# Fitting a Minibinder to TsaE

The surface this binder covers on TsaE, a tRNA threonylcarbamoyladenosine biosynthesis protein from Fretibacterium, consists of an exposed strand, neighbouring loops and a helical patch bearing acidic side chains. The 79-residue binder lays its fourth strand alongside the target's, pairing backbone with backbone.

Target sequence: METFRLFSRSEAATRCLGRLLGSALSPGTTVLLSGNLGAGKTAFSKGVGDALGLGGVRSPSFTLVNEYRSERFLLAHADLYRLDPEGVEELGLEEYAGAEDAVLLVEWPERWSFPPETDVLTVGLAAPEEGKRVIEVRSCGDRADRAALALFSGTVAGECPGAEPCVKEGER

Starting binder: GETVTVSLPFDPGPGFRIEAVRKPIRVRGEPAILLTVRAFDENGNRLQKWILLFDTDDNTITISYDEATKRILVIRRLN

This is the structural model for those sequences.
Amino acid sequence: METFRLFSRSEAATRCLGRLLGSALSPGTTVLLSGNLGAGKTAFSKGVGDALGLGGVRSPSFTLVNEYRSERFLLAHADLYRLDPEGVEELGLEEYAGAEDAVLLVEWPERWSFPPETDVLTVGLAAPEEGKRVIEVRSCGDRADRAALALFSGTVAGECPGAEPCVKEGER
Amino acid sequence: GETVTVSLPFDPGPGFRIEAVRKPIRVRGEPAILLTVRAFDENGNRLQKWILLFDTDDNTITISYDEATKRILVIRRLN
Repeated sequence: METFRLFSRSEAATRCLGRLLGSALSPGTTVLLSGNLGAGKTAFSKGVGDALGLGGVRSPSFTLVNEYRSERFLLAHADLYRLDPEGVEELGLEEYAGAEDAVLLVEWPERWSFPPETDVLTVGLAAPEEGKRVIEVRSCGDRADRAALALFSGTVAGECPGAEPCVKEGER
Repeated sequence: GETVTVSLPFDPGPGFRIEAVRKPIRVRGEPAILLTVRAFDENGNRLQKWILLFDTDDNTITISYDEATKRILVIRRLN
């Protein structure tokens, strides 16, 4: 189980963090992406797509679930904003959660009453200031822990200019 | 009528087919339609899936494929 925070100073840095995570994801992992409107979820999701060679990972009008195929695995993207919990149960997201050939990326996971409890990575984005993001990461399960550690290590190594781990005491 | 377009990210080849299943549901007590669209190759392998949400259950849904643009057109008409 890993828990840490990252700072991001730009949309490009947030997108790069999504790419770092996407490069480390393996099938069977569920990513729960939370945050208010404008918090950077779209940039982060595009970054995950970048790591897979996918363009246009986003939430088109009317679409709740969309599959994106890559050479590494199937990315299933679900946006639950328009649903209540009963509606989420109608989607059958269990098809993707824990699947040997898929990663499930869920926006607005708060609408899902019973998300996976393991092989899950929770990414919470907040925008306390214009152009700045705090990204809280929590993982559970071996696959999610490996992806979380790779994201942290890449950030420490400076692989995403404008992003850094939260190591300052007063940041709390 | 409303037209919703979803795109195949690749050329599906000959024998491509589409299946669509509508399911009436309620969201916050209001009627809606879940439309699950699946694309298959000639051997029956699933190529793609989309789940769409429309805000009423009283409509006719027509699905067609435009090969020139690689787009599946989902047309909704209220009854």

All structures and binding changes described here are computational predictions, not experimental observations. Each trial makes a swap in the reference, meaning the best design so far, and is judged against it.

## Trial 1

Q: What happens on changing binder Lys23 to Arg, in strand 2?

A: The swap is predicted to be harmless, and the reference stays. Arginine keeps lysine's salt bridge with target Glu90 and adds a hydrogen bond to its backbone. Either positive side chain appears sufficient.

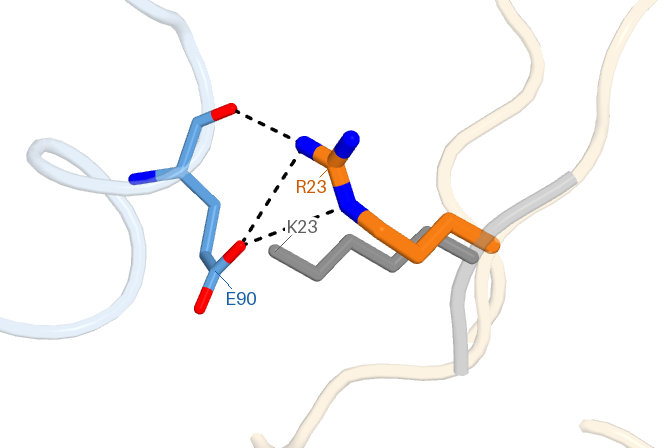
Lys23 to Arg beside target Glu90, with the old side chain gray, the new one orange and the target blue. Each close-up shows one of several predicted models, with close polar atoms joined by dashes; a bond that most other predictions lack is treated as absent in the text.

## Trial 2

Q: How does Lys49 to Pro, in binder strand 4, fare?

A: It ranks far lower. Lysine pairs its backbone with target Glu67, forms a salt bridge with Glu95 and hydrogen-bonds to Tyr96. With proline, the binder cannot be placed reliably. Proline lacks both the charge and a backbone NH, so it probably undermines the salt bridge and strand pairing together.

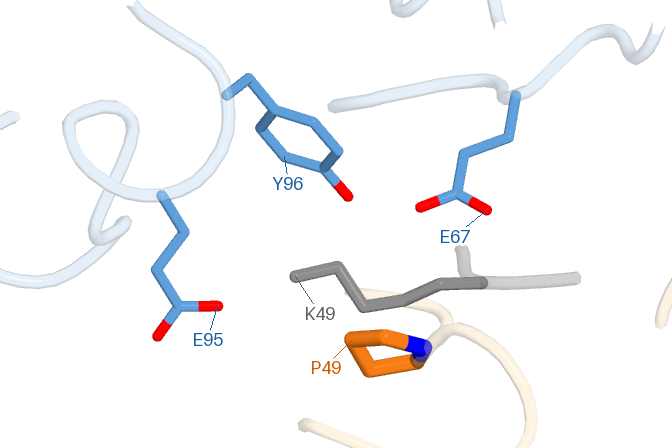
Lys49 to Pro, with target Glu67, Glu95 and Tyr96.

## Trial 3

Q: What follows from Arg76 to Ile, in binder strand 6?

A: The design ranks higher and becomes the reference. Neither residue consistently touches the target, and binder Trp50 stops resting against target Asn66, so contacts do not explain the gain. Isoleucine favors strands and may steady the fold.

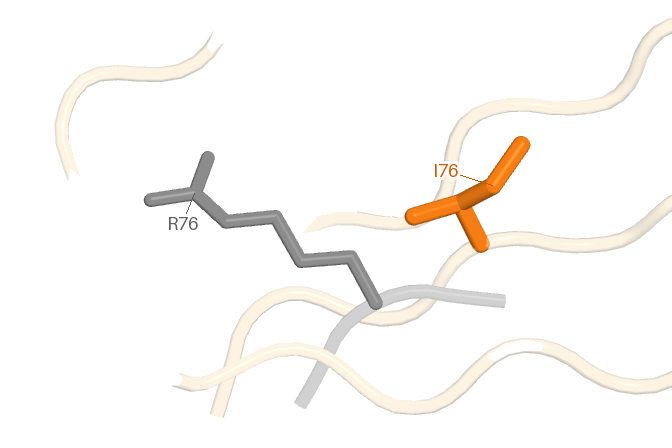
Arg76 to Ile, with the old binder overlaid on the new pose and no target residue nearby.

## Trial 4

Q: With Ile76 carried forward, what does Val4 to Glu do in binder strand 1?

A: Predicted binding is weaker. Both side chains lie against target Phe62, but a charged carboxylate is probably a poorer neighbour for that nonpolar ring.

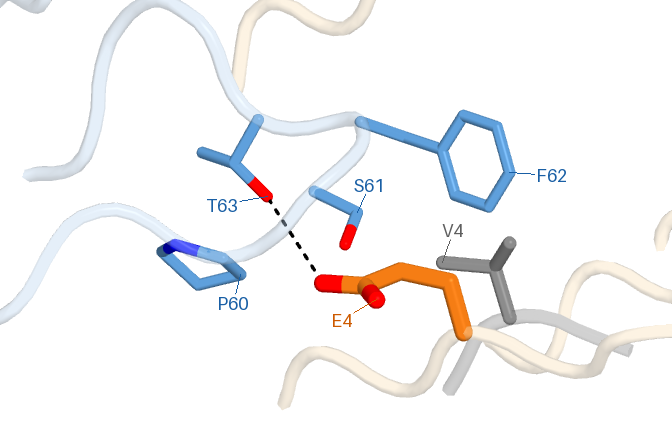
Val4 to Glu, with target Pro60, Ser61, Phe62 and Thr63.

## Trial 5

Q: Where does Pro12 to Ser, in a binder loop, rank?

A: About level with the reference, which is retained. Neither residue makes a lasting target contact, and the loop seems not to need proline's rigidity.

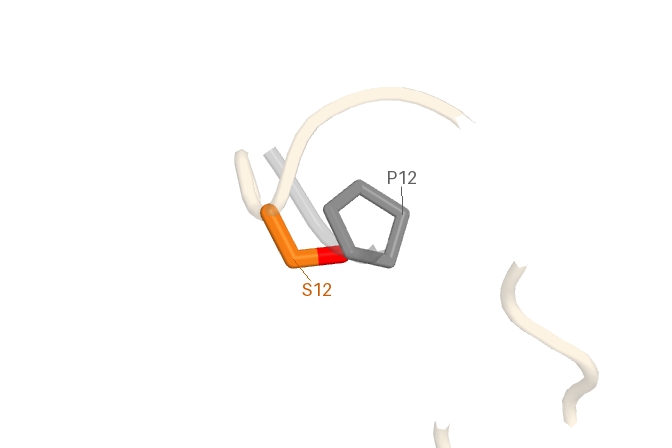
Pro12 to Ser, with no target residue close enough to show.

## Trial 6

Q: What is the effect of Ile51 to Leu, in binder strand 4?

A: It is predicted to be harmful. Both residues pair with the backbone of target Leu64 and Val65 and nestle against Val65 and Leu91. Nearby, however, binder Lys49 and Trp50 lose their respective hydrogen bonds to target Tyr96 and Asn66, and binder Leu52 leaves target Thr63. Isoleucine's branch next to the backbone may hold the strand in a better shape.

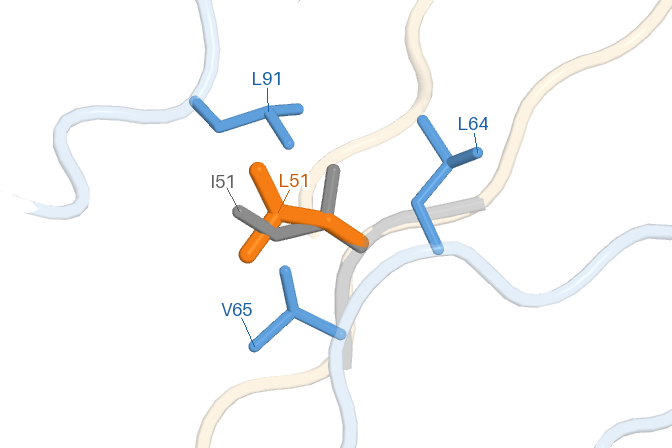
Ile51 to Leu among target Leu64, Val65 and Leu91.

## Trial 7

Q: How does the design respond to Glu2 to Arg, in binder strand 1?

A: Predicted binding is essentially unchanged, and the swap is not kept. Glutamate's contact with target Phe62 disappears, while binder Arg28 gains a hydrogen bond to target Arg82's backbone and binder Leu34 meets target Leu91. These shifts may offset each other.

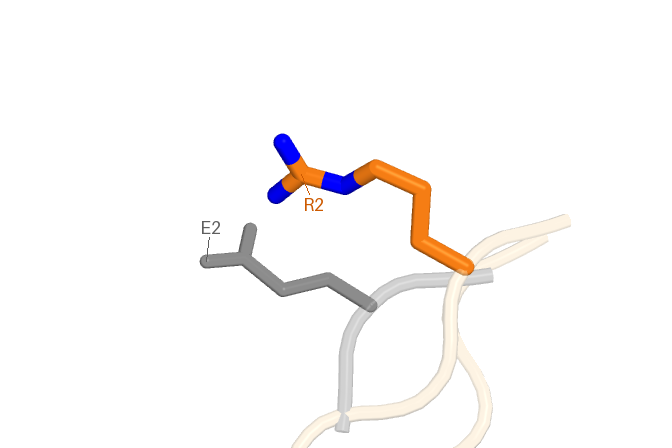
Glu2 to Arg, with the old binder overlaid on the new pose and no target residue in range.

## Trial 8

Q: What comes of Lys49 to Tyr, in binder strand 4?

A: Predicted binding is far weaker. Tyrosine lies against target Val65, Glu67 and Tyr96, but gives up the Glu95 salt bridge and hydrogen bonds to Glu67 and Tyr96. Like proline, it removes a positive charge from an acidic patch, and ring packing apparently cannot compensate.

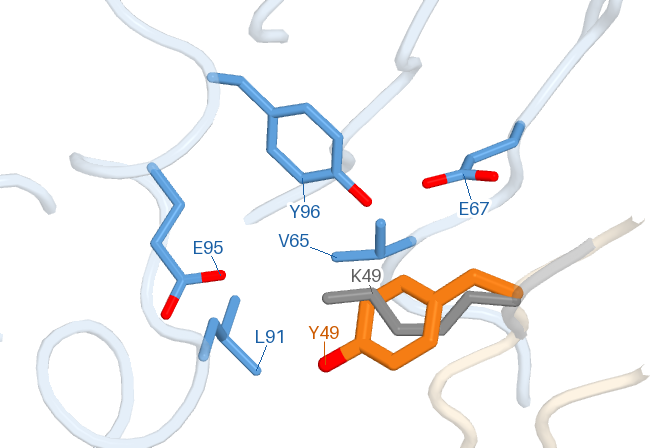
Lys49 to Tyr, with target Val65, Glu67, Leu91, Glu95 and Tyr96.

## Trial 9

Q: How does Leu78 to Phe, in binder strand 6, compare with the reference?

A: It ranks lower. Either residue touches target Phe62, but binder Leu52 loses contact with target Thr63. The larger, stiffer ring may disturb the local fit.

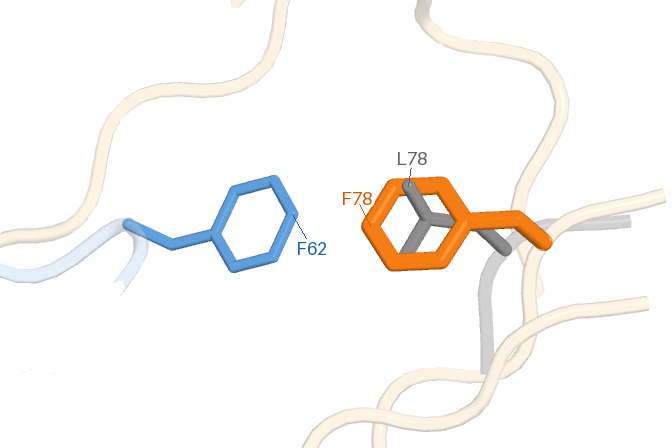
Leu78 to Phe beside target Phe62.

## Trial 10

Q: What does Leu8 to Gln do in binder strand 1?

A: The swap is predicted to be helpful and joins Ile76 in the reference. Leucine has no regular target partner, whereas glutamine's amide hydrogen-bonds to target Asn66. Binder Trp50 shifts its hydrogen bond from target Asn66 to Thr63 and settles against both, while binder Leu52 leaves Thr63. This rearranged polar network plausibly accounts for the gain.

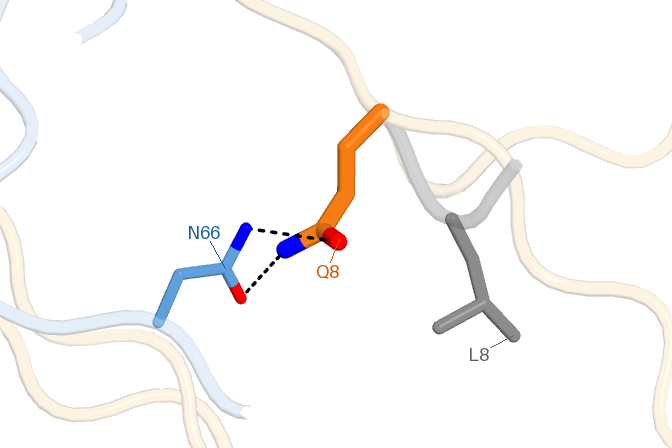
Leu8 to Gln near target Asn66, with the old binder overlaid on the new pose.

## Trial 11

Q: What follows from Gln48 to Gly, in binder strand 4?

A: The design ranks lower. Glutamine hydrogen-bonds to the backbone of target Glu67, which glycine only grazes, and binder Trp50 loses its hold on target Thr63. Glycine's flexibility may also loosen the strand.

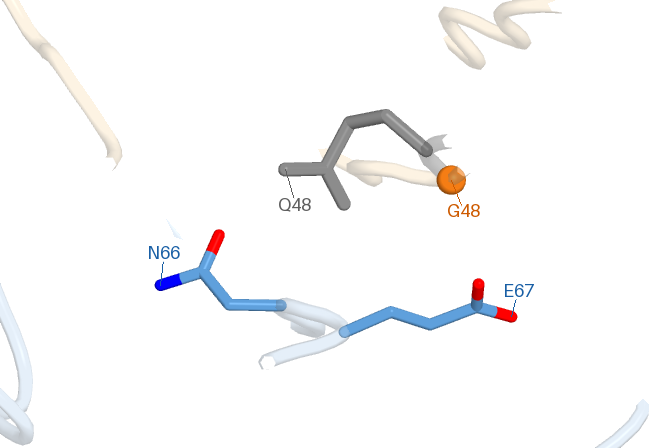
Gln48 to Gly, with target Asn66 and Glu67.

## Trial 12

Q: How does Ile63 to Ala, in binder strand 5, fare?

A: Predicted binding is weaker. Neither residue persistently contacts the target. Binder Glu2 gains contact with target Phe62 as binder Val6 loses it, and binder Gln8 loses its bond to target Asn66. The smaller side chain may leave the fold less well supported.

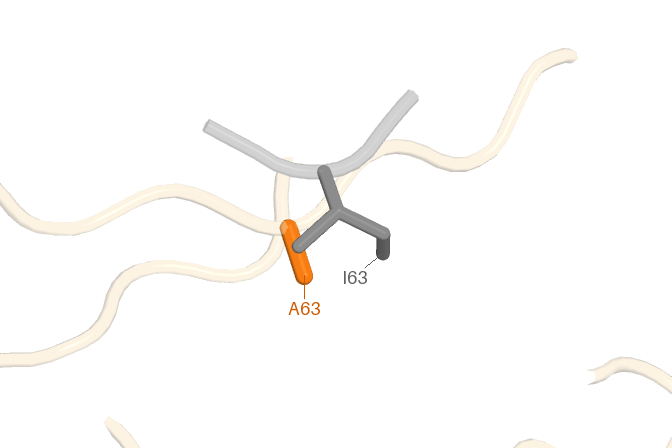
Ile63 to Ala, with no target residue nearby.

## Trial 13

Q: What is the effect of Phe10 to Tyr, in a binder loop?

A: It ranks far lower. Neither ring has a stable target contact. Binder Val6, Gln8 and Lys49 lose contacts with target Phe62, Asn66 and Tyr96 respectively, while binder Ile76 reaches Phe62 and binder Gln48 bonds to Asn66. These exchanges hardly explain so large a drop; the added hydroxyl may fit poorly within the binder.

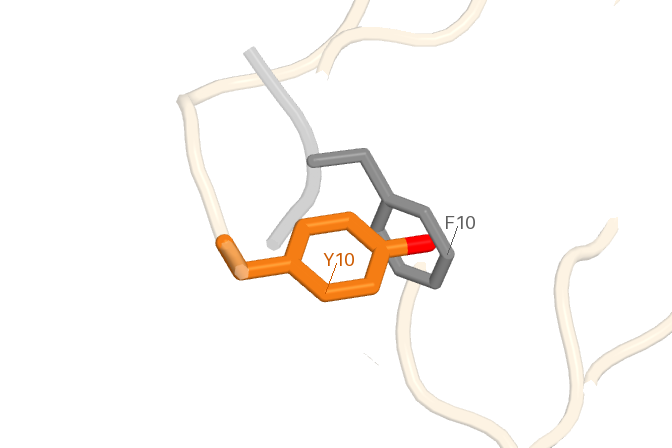
Phe10 to Tyr, with the old binder overlaid on the new pose and no target residue close by.

## Trial 14

Q: What comes of Arg46 to Tyr, in the loop before binder strand 4?

A: The swap is predicted to be harmful. Arginine forms salt bridges with target Glu67 and Glu95 and a backbone hydrogen bond to Arg69; tyrosine only hydrogen-bonds to Glu67. Binder Trp50 also parts from target Thr63. The lost attraction probably outweighs any relief from sitting near positive Arg69.

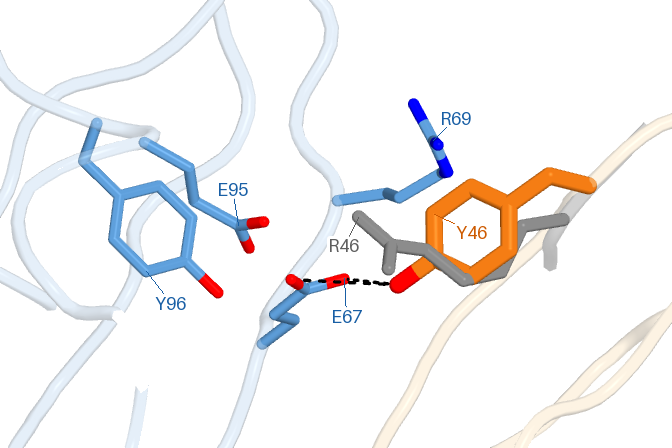
Arg46 to Tyr, with target Glu67, Arg69, Glu95 and Tyr96.

## Trial 15

Q: Where does Leu52 to Gln, in binder strand 4, rank?

A: Lower than the reference. Glutamine still touches target Phe62, but binder Gln48 and Trp50 lose hydrogen bonds to target Glu67 and Thr63. As at binder position 4, the ring seems to prefer a nonpolar neighbour.

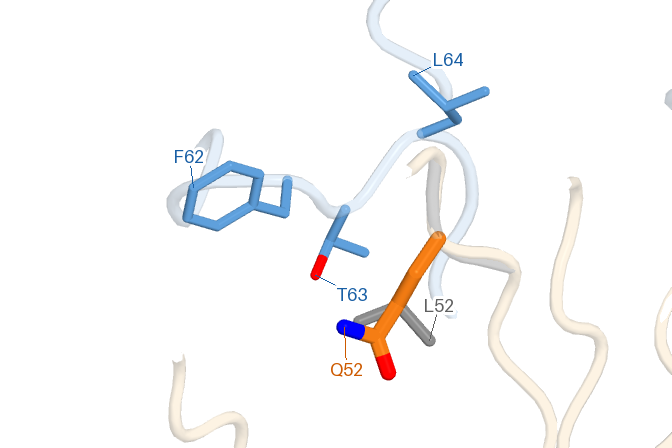
Leu52 to Gln, with target Phe62, Thr63 and Leu64.

## Trial 16

Q: What happens on changing Glu30 to Arg, in binder strand 3?

A: It is predicted to be harmless, and the reference stands. Neither side chain reliably reaches the target, which likely explains why reversing the charge matters little.

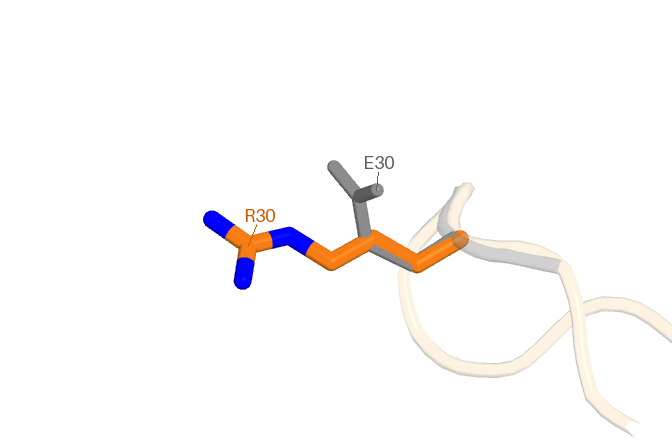
Glu30 to Arg, with no target residue close enough to show.

## The resulting design

The best design carries Arg76 to Ile and Leu8 to Gln, and ranks far higher than the start, with a confidently predicted interface.

Final binder: GETVTVSQPFDPGPGFRIEAVRKPIRVRGEPAILLTVRAFDENGNRLQKWILLFDTDDNTITISYDEATKRILVIIRLN

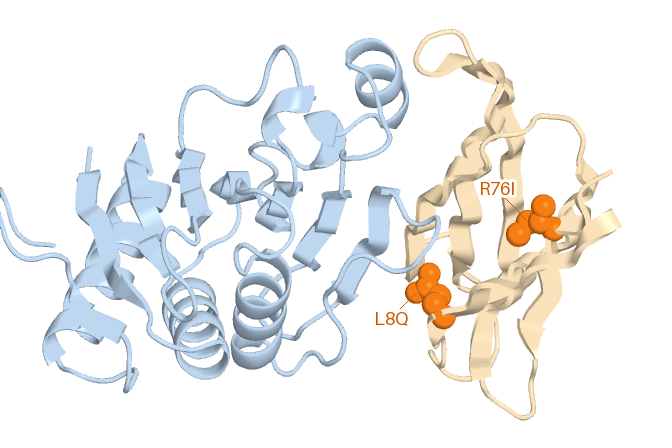
The final complex, with the target pale blue, the binder pale orange and the changed side chains as orange spheres.

## What this target wants

The predictions favor a regular binder strand paired with the target from Phe62 to Glu67, with isoleucine at binder position 51 and glutamine at 48. They favor positive side chains at binder positions 46 and 49, facing target Glu67 and Glu95, and accept lysine or arginine at binder position 23, opposite target Glu90.

Around target Phe62, aliphatic residues such as binder Val4, Leu52 and Leu78 fare best. Target Asn66 suits a hydrogen-bonding partner, here binder Gln8. Binder Phe10, Ile63 and Ile76 are preferred despite lacking steady contacts, perhaps because they support the fold.

The predictions argue against proline at binder position 49, glycine at 48, losing the charge at 46 or 49, polar residues at 4 or 52, and a ring at 78. They also disfavor trimming position 63 or adding a hydroxyl at 10.